Biochemist: A lysine on a loop of our target, an Imm33 domain-containing immunity protein from Dysgonomonas, meets acidic residues from both chains of an antibody Fv. Numbering runs sequentially along each chain.

The target: MHEDENWDDPSIKELTDMQKYAFVTKRAWDNNSVGYCYRENTELKIDSGWRFIFGDEDDDYLDNPDNTITKDLSEIAEWKPELKPVLGSRRGSEFEWDDEKKAYIPID

The starting Fv: VH: QVQLVQSGAEVKKPGASVKVSCKAFGYTSTYYLVHWVRQAPGQGLEWVGWIFFFTELTNYAQKFQGRVTMTRDTSISTAYMELSRLRSDDTAVYYCARGHDNKEPLSIWGQGTMVTVSS VL: DIQMTQSPSSVSASVGDRVTIACRASESISNDLNWYQQRPGKAPQLLIYAASNLASGVPSRFSGSGSGTDFTLTINSLQPEDFATYYCQQDYKLPYTFGGGTKLEIK

Here is the predicted structure of the unmutated complex.
């Protein structure tokens, strides 16, 4: 089992200790694929603000709580190790999957 | 104004289970936590856990893990806490509580539900 | 788990007195410290959040201070309705934990 050095980063450890949870769409989870993700401001401090989506979900899909599951960030990092480098990004950040680079890259 | 109303007192034998309900009245969203806090007679407050009303995510204090289950029904604005394999030291008043405007501090409390476990 | 230690466990005081209650966290919790009042037979009520902010409707004779590990609740000019039990609670990280309580009794 490989251990990712990002979990030893103090900023990542603080995130998982205090801002623990993220939303994942069922479509992303069921298809084992995150095409797009973003981090928003939130009122609950246990909410990291991270949202991981498949990429084609419309607003009606996203507004339906039956289409959303909650995972802690350690589960996200284990599920999609490619996300580890971006999990410490500030609120307001957005990323998309780049199939050539095999990495999540910022969107402007 | 949000108000939490809990189900009535329960008397149980050791080994049984109890399910306490907590119904919210007033304007509310589903983006909030419902906490459960208990208090044994003459004792302090003990956090049992919370349920996120939006997705039914739960977090339980370690001592209750495996014995407590928290659920909710969004259609009737009601949260539930079920505690199984009851023993005499589970005798307590059980409170539900939540924050105002999605804030973490517990500003809104139910009236409490006395659960008595005796032979 | 973050342990919250309150002192004293009880205090006797008279109407008009100034009372100070301490709460210590086993590790830094920044300012994520709440205070609750519980009158006999009643549910707790939020008094102070984020160490120093008065909850809605709470009289100004109540104040909170501190950050990190050491926190204080102060009641200036104690009133008859203030005889109750007081609890601190951290919401810095899970599991959330309460102090053991401080019972304030009439002398």
């Amino acid at each position: 089992m490989h251990e990712d050095e990002n979990w030893d980063d103090p900023s990542i450890k603080e995130l998982t200790d205090m801002q623990k949870y993220a939303f994942v769409t069922k479509r992303a989870w069921d298809n084992n694929s995150v095409g797009y993700c973003y981090r928003e401001n939130t009122e609950l401090k246990i909410d990291s603000g991270w949202r991981f989506i498949f990429g084609d979900e419309d607003d009606d899909y996203l507004d339906n709580p039956d289409n959303t599951i909650t995972k802690d960030l350690s589960e996200i990092a284990e599920w999609k190790p490619e996300l580890k480098p971006v999990l410490g990004s500030r609120r307001g950040s957005e990323f998309e999957w780049d199939d050539e680079k095999k990495a999540y890259i910022p969107i402007d | 104004q949000v108000q939490l109303v809990q189900s009535g007192a329960e008397v149980k034998k050791p080994g049984a289970s109890v399910k306490v309900s907590c119904k919210a009245f007033g304007y509310t969203s589903t983006y909030y936590l419902v906490h459960w806090v208990r208090q044994a007679p003459g004792q302090g407050l003990e956090w049992v856990g919370w349920i996120f009303f939006f997705t039914e995510l739960t977090n339980y204090a370690q001592k209750f893990q495996g014995r407590v289950t928290m659920t909710r029904d969004t259609s009737i604005s009601t949260a539930y806490m079920e505690l199984s394999r009851l023993r005499s030291d589970d005798t307590a008043v059980y409170y539900c509580a939540r924050g105002h405007d999605n804030k973490e501090p517990l500003s809104i409390w139910g009236q409490g539900t006395m659960v008595t476990v005796s032979s | 788990d973050i342990q919250m230690t309150q002192s004293p466990s009880s205090v006797s005081a008279s109407v008009g007195d100034r009372v100070t209650i301490a709460c210590r966290a086993s590790e830094s919790i920044s300012n994520d410290l709440n205070w609750y009042q519980q009158r006999p037979g009643k549910a707790p009520q939020l008094l102070i959040y984020a160490a120093s902010n008065l909850a809605s409707g709470v009289p100004s004779r109540f104040s909170g201070s501190g950050s990190g590990t050491d926190f204080t609740l102060t009641i200036n000019s104690l009133q008859p309705e203030d005889f109750a039990t007081y609890y601190c609670q951290q919401d810095y990280k899970l599991p959330y934990t309460f102090g053991g309580g401080t019972k304030l009794e009439i002398k």

Structural biologist: That is target K45. Nearby, the heavy chain covers target L44 and I46 in the same loop, and Y21 and F23 on a strand. All structures and effects here come from a prediction model and may not reflect real binding. Each step is compared with the parent, the best design so far.

Biochemist: Is heavy F52M/light D32W a favourable change?

Structural biologist: No, it is predicted to be very unfavourable. In the parent, heavy F52 in CDR-H2 rests against target F23 and L44, while light D32 in CDR-L1 forms a salt bridge with target K45. With the ring and the charge both gone, the Fv cannot be placed reliably. Either loss could be responsible.

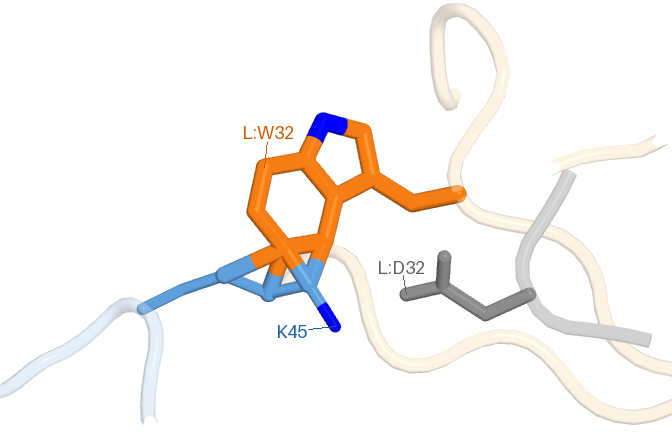
Light D32W beside target K45, with the old side chain gray, the new one orange and the target blue. Dashes in these pictures mark polar contacts in a single prediction; some don't hold up in repeat predictions, and the text doesn't count them.

Biochemist: Is heavy F52Y/F54G likely to hurt the interaction?

Structural biologist: Yes, badly, in the prediction. Heavy F54 lies against target F23, P65 and T68. Glycine removes that side chain and may loosen CDR-H2, while tyrosine brings a hydroxyl into the greasy surroundings of heavy 52. No dependable complex emerges, so both explanations are inferences.

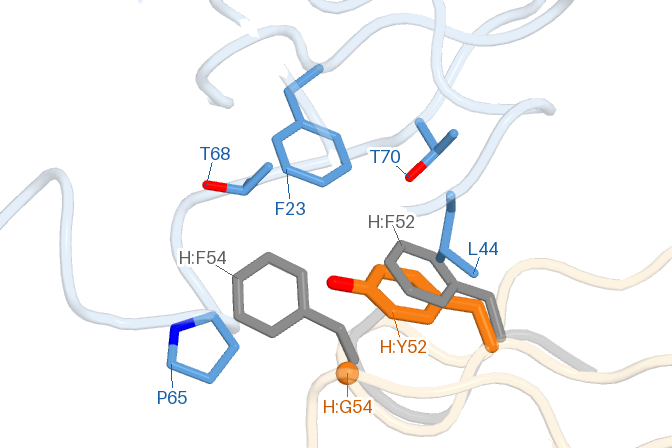
Heavy F52Y/F54G laid onto the parent's pose, with target F23, L44, P65, T68 and T70.

Biochemist: Does heavy L57P/N102S strengthen, weaken or preserve binding?

Structural biologist: It strengthens predicted binding and becomes the parent. Proline keeps the leucine's contacts with target Y21 and T70 and may stiffen CDR-H2. Target Y21 also gains a hydrogen bond from heavy W50 and contact with heavy F52. In CDR-H3, serine only grazes target E43, where asparagine sat snugly, and light Y92 loses contact with target M18. Better seating of target Y21 may outweigh those losses, though neither mutation can be credited alone.

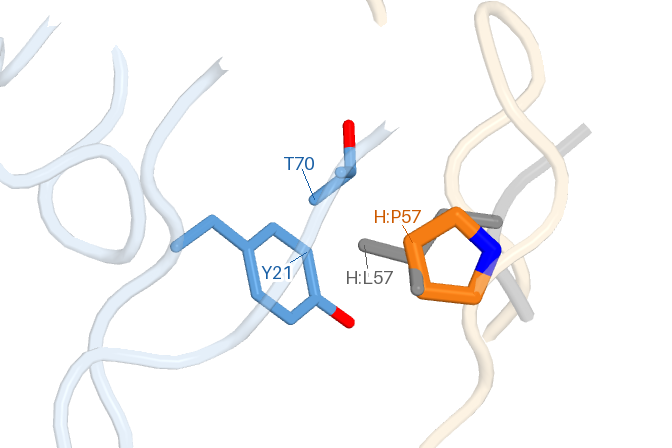
Heavy L57P with target Y21 and T70.

Biochemist: Would heavy F52L/light Y92N be favourable?

Structural biologist: No, it is modelled as unfavourable. Heavy F52 spans target Y21, F23 and L44, whereas leucine reaches only F23. Light Y92 in CDR-L3 gives up just a faint contact with target K45, so the missing phenyl ring seems the likelier cause.

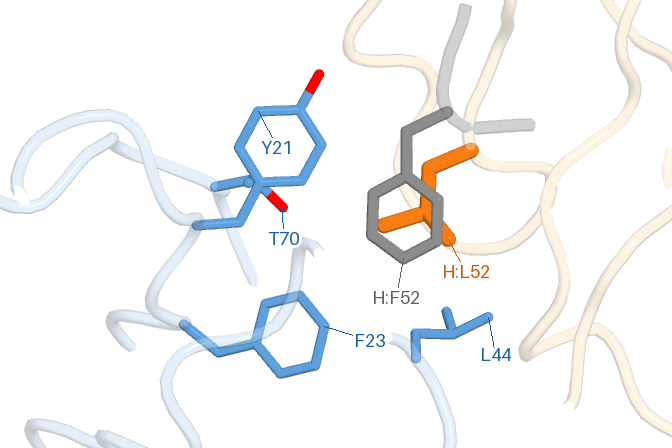
Heavy F52L with target Y21, F23, L44 and T70.

Biochemist: Should we expect heavy T58L/N59I to hurt?

Structural biologist: Yes, the predicted harm is large. In CDR-H2, heavy T58 skims target Y21 and heavy N59 hydrogen bonds to it. Neither hydrophobic replacement can make such a side-chain bond, but the variant's placement is too uncertain to show whether that is the cause.

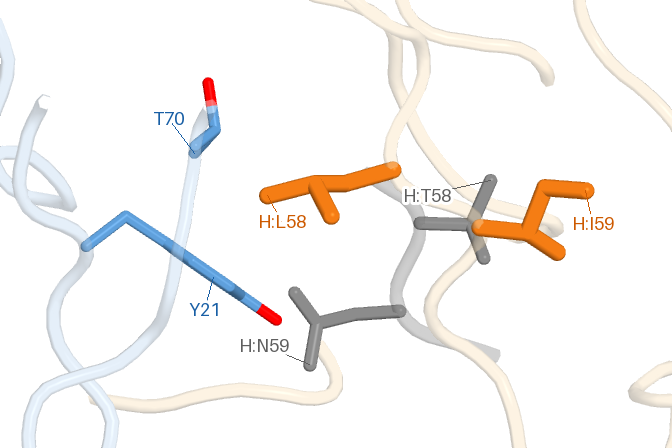
Heavy T58L/N59I with target Y21 and T70.

Biochemist: What is your estimate for heavy Y31I/light D32L?

Structural biologist: Much weaker computed binding. Heavy Y31 in CDR-H1 lays its ring against target F23 and L44 and hydrogen bonds to target D47. Isoleucine has neither ring nor hydroxyl, and leucine at light 32 cannot pair with the charge of target K45. The model finds no convincing arrangement.

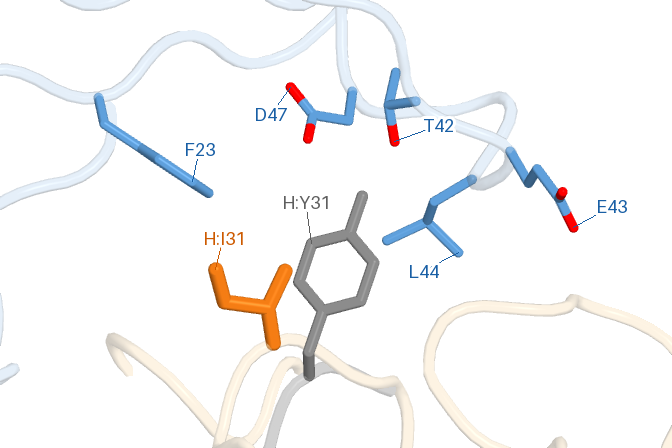
Heavy Y31I with target F23, L44 and D47.

Biochemist: Is heavy Y31N/F54T a change for the better?

Structural biologist: No, the prediction is strongly unfavourable. Both original rings touch target F23, and small polar side chains would probably cover it poorly. There is no trustworthy complex in which to check that.

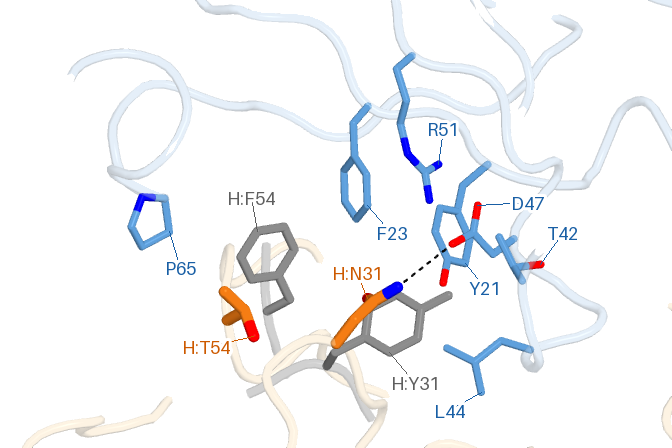
Heavy Y31N/F54T with target F23, L44, D47 and P65.

Biochemist: Would heavy Y31V/K103R harm the interaction?

Structural biologist: Yes, severe harm is expected, and the binding position becomes uncertain. Heavy K103 in CDR-H3 forms a salt bridge with target E43, and arginine keeps the necessary charge. Valine offers neither the reach of heavy Y31 nor its hydrogen bond to target D47, so I suspect that mutation more.

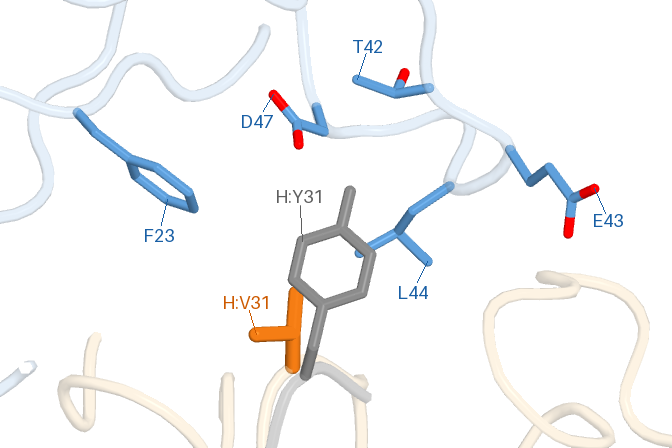
Heavy Y31V with target F23, L44 and D47.

Biochemist: Does heavy F54L/light D32G leave binding stronger, weaker or the same?

Structural biologist: Far weaker, by the prediction. Leucine retains target F23 but lets go of P65 and T68, and glycine abandons the salt bridge to target K45. Heavy W50 and F52 also lose their hold on target Y21. Every replacement of light D32 so far accompanies a large drop, which suggests its charge matters, though it never changes alone.

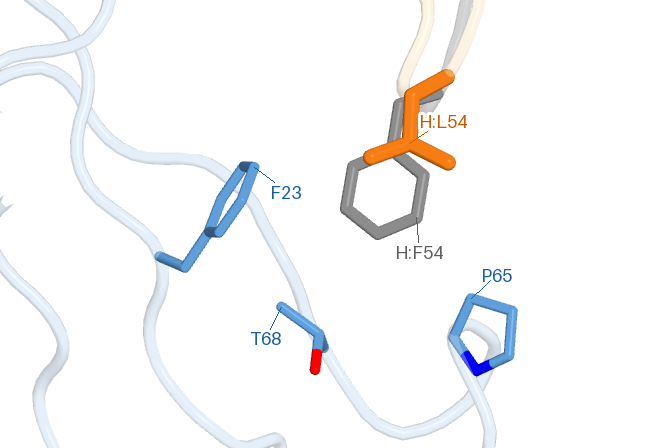
Heavy F54L with target F23, P65 and T68.

Biochemist: Does heavy E104Y/light Y96M favour binding?

Structural biologist: No, it is computed to be highly unfavourable. Heavy E104 in CDR-H3 lies along target K45 and hydrogen bonds to its backbone, while tyrosine makes no lasting contact. The Fv shifts, breaking the bonds from heavy W50 to target Y21 and heavy K103 to target E43. Light 96 has no consistent target contact before or after, so any effect there is probably indirect.

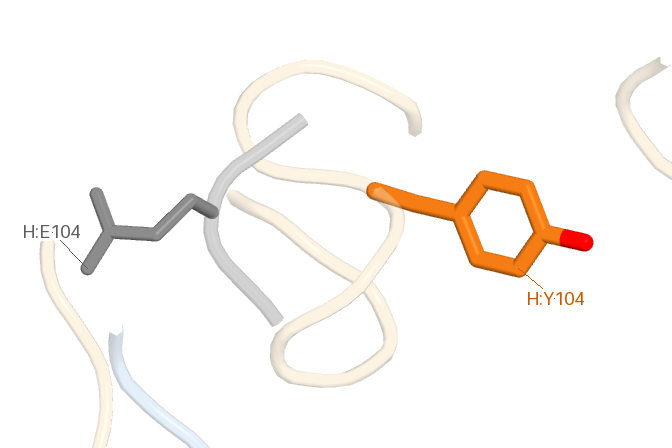
Heavy E104Y with the parent laid onto the new pose, and no target residue near enough to draw.

Biochemist: Is heavy S102G/E104D likely to do damage?

Structural biologist: No, it is predicted to help, and this becomes the parent. The shorter aspartate keeps the hydrogen bond to the backbone of target K45 and adds contact with target L44. Glycine, like serine, only brushes target E43 and L44. Together they may let CDR-H3 settle closer to the loop.

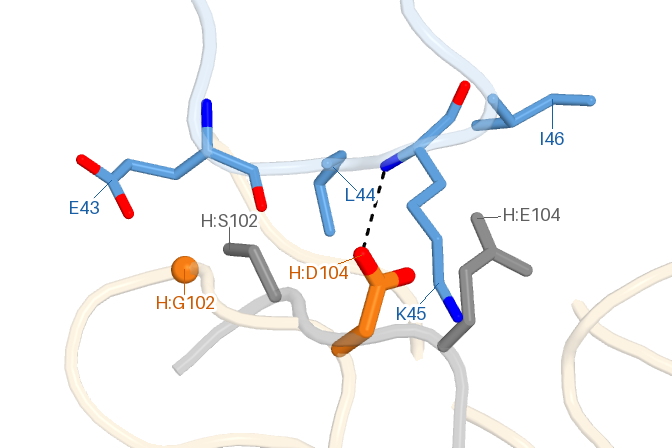
Heavy S102G/E104D with target E43, L44, K45 and I46.

Biochemist: Which way does heavy F52L/light L94F move binding?

Structural biologist: The model has it weakening. Phenylalanine at light 94 in CDR-L3 gains contact with target M18 and sits more firmly on I46. But leucine at heavy 52 again loses target Y21 and L44, and heavy W50 and P57 lose their interactions with that tyrosine. The new contacts apparently cannot compensate.

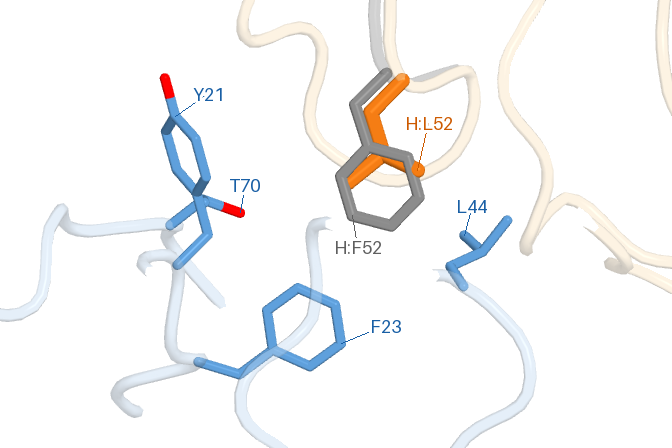
Heavy F52L among target Y21, F23, L44 and T70.

Biochemist: Is heavy K103L/D104E favourable?

Structural biologist: No, unfavourable in the prediction. Leucine loses the lysine's contact with target E43, while glutamate keeps the same partners as aspartate. Light D32 also fits less closely against target K45. Losing a positive charge beside an acid is a plausible cause, although the longer side chain at heavy 104 may contribute.

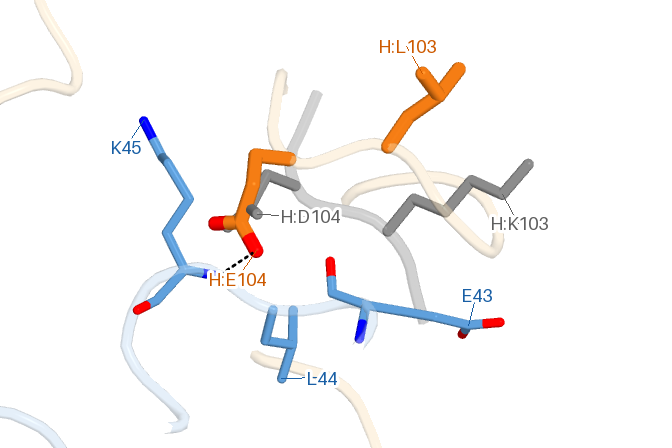
Heavy K103L/D104E with target E43, L44 and K45.

Biochemist: Would heavy L33W/D104Y hurt?

Structural biologist: Yes, a large loss is predicted. Heavy L33 in CDR-H1 nestles against target L44 and I46, and heavy D104 holds the same loop. Bulky rings could crowd it, but the model settles on no reliable complex to confirm that.

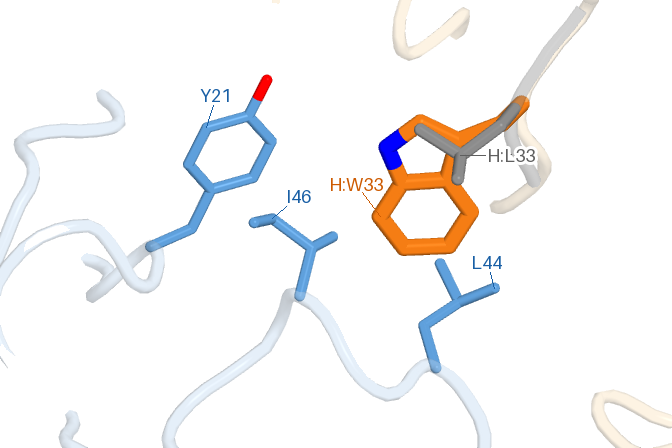
Heavy L33W laid onto the parent's pose, with target Y21, L44 and I46.

Biochemist: What is your estimate for heavy T55S/P57L?

Structural biologist: Weaker modelled binding. Heavy T55 in CDR-H2 leans on target T68 and hydrogen bonds to T70, which serine hardly reaches. The restored leucine at heavy 57 touches target Y21 but not T70. Heavy W50 and F52 lose target Y21, and light D91 loses its backbone hydrogen bond to target K45. A looser CDR-H2 may unsettle the wider interface.

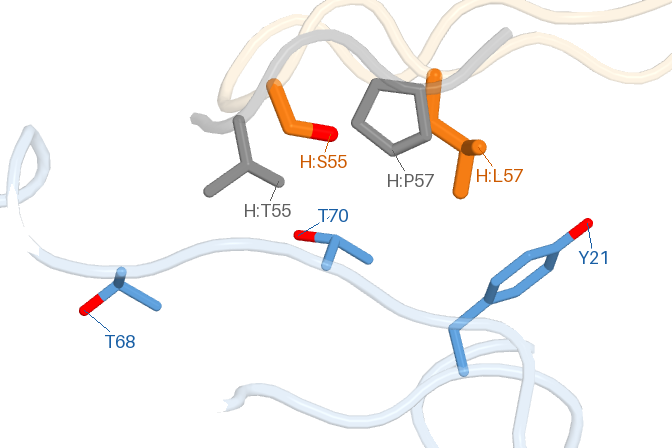
Heavy T55S/P57L with target Y21, T68 and T70.

Biochemist: Would heavy F54V/N59Y be a favourable change?

Structural biologist: Yes, it is predicted to be favourable and becomes the parent. Valine keeps target F23 while giving up P65 and T68, and neighbouring heavy T55 gains target I69. Heavy N59 has no stable contact by this stage, and tyrosine just skims target Q19. A ring at heavy 54 thus appears dispensable here, but the contacts do not really explain the gain.

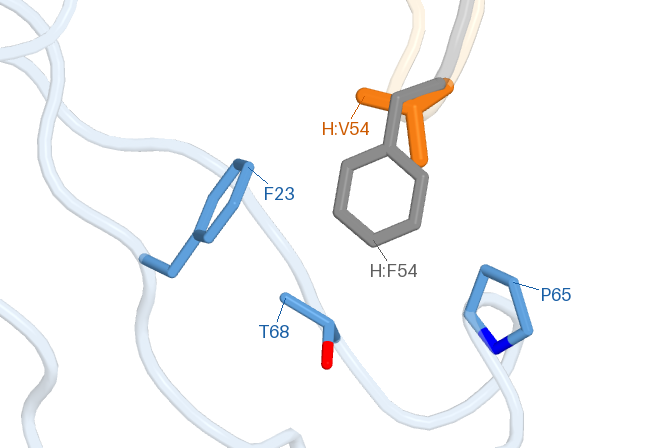
Heavy F54V with target F23, P65 and T68.

Biochemist: Is heavy T58V/light L94W likely to hurt?

Structural biologist: Yes, greatly, according to the model. Tryptophan presses against target M18 and I46, where leucine only brushed Q19 and I46. Meanwhile heavy 58 loses its faint contact with target Y21, and heavy W50, F52 and P57 lose their interactions with it too. The large ring may tilt the Fv, though valine could also disturb CDR-H2.

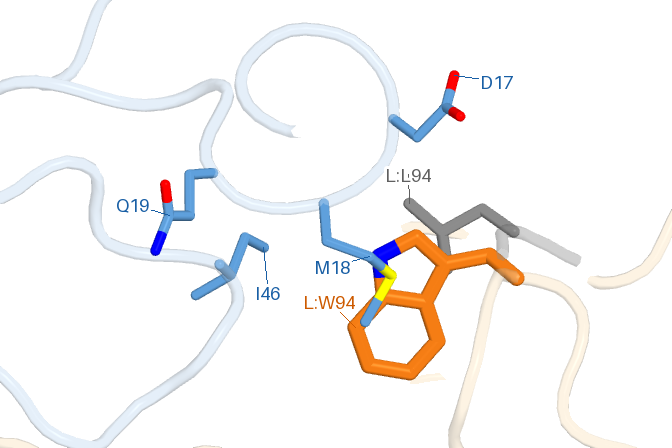
Light L94W with target D17, M18, Q19 and I46.

Biochemist: Does heavy D104I/light D91Y strengthen, weaken or preserve binding?

Structural biologist: It sharply weakens predicted binding. Both aspartates hold target K45: heavy D104 bonds to its backbone, and light D91 in CDR-L3 supplies a salt bridge and a backbone hydrogen bond. Larger, uncharged replacements probably dismantle that acidic site, and no credible placement remains.

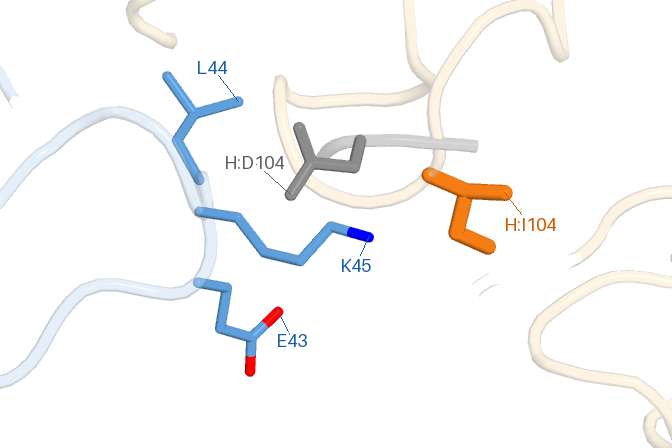
Heavy D104I laid onto the parent's pose, with target E43, L44 and K45.

Biochemist: Which design comes out best overall?

Structural biologist: The one carrying heavy F54V/L57P/N59Y/N102G/E104D, with the light chain unchanged. It is predicted to be far better than the start, with a confidently modelled interface in which heavy G102 makes a backbone-to-backbone hydrogen bond with target L44.

Its sequence: VH: QVQLVQSGAEVKKPGASVKVSCKAFGYTSTYYLVHWVRQAPGQGLEWVGWIFFVTEPTYYAQKFQGRVTMTRDTSISTAYMELSRLRSDDTAVYYCARGHDGKDPLSIWGQGTMVTVSS VL: DIQMTQSPSSVSASVGDRVTIACRASESISNDLNWYQQRPGKAPQLLIYAASNLASGVPSRFSGSGSGTDFTLTINSLQPEDFATYYCQQDYKLPYTFGGGTKLEIK

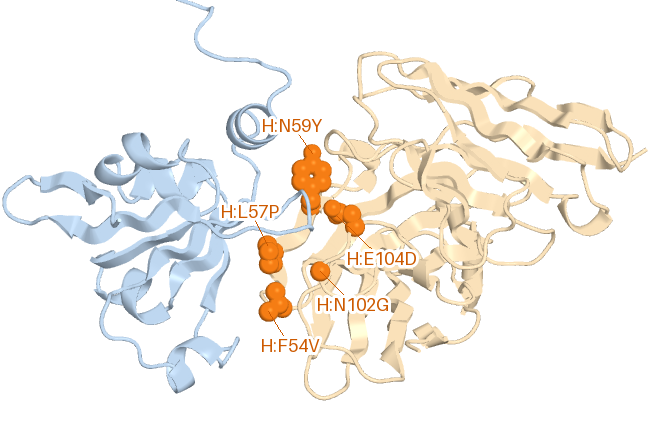
The final complex, with the target pale blue, the Fv pale orange and side chains that differ from the start as orange spheres.

Biochemist: So what does this target want from a binder?

Structural biologist: The predictions favour aromatic cover for target Y21, F23, L44 and I46: tyrosine at heavy 31, which also bonds to target D47, tryptophan at heavy 50 and phenylalanine at heavy 52. Beside them, heavy T55 and P57 suit the strand carrying target T70, and valine suffices at heavy 54. Around target K45 they favour acids at light 32, light 91 and heavy 104, with the compact heavy G102 and D104 flanking a lysine that faces target E43.

Because the mutations come in pairs, these individual preferences are inferences. Still, the predictions argue against removing those charges, replacing the rings at heavy 31 and 52, or putting bulky aromatics at heavy 33, heavy 104 or light 94. Extra contact with target M18 does not appear to repay a lost grip on target Y21.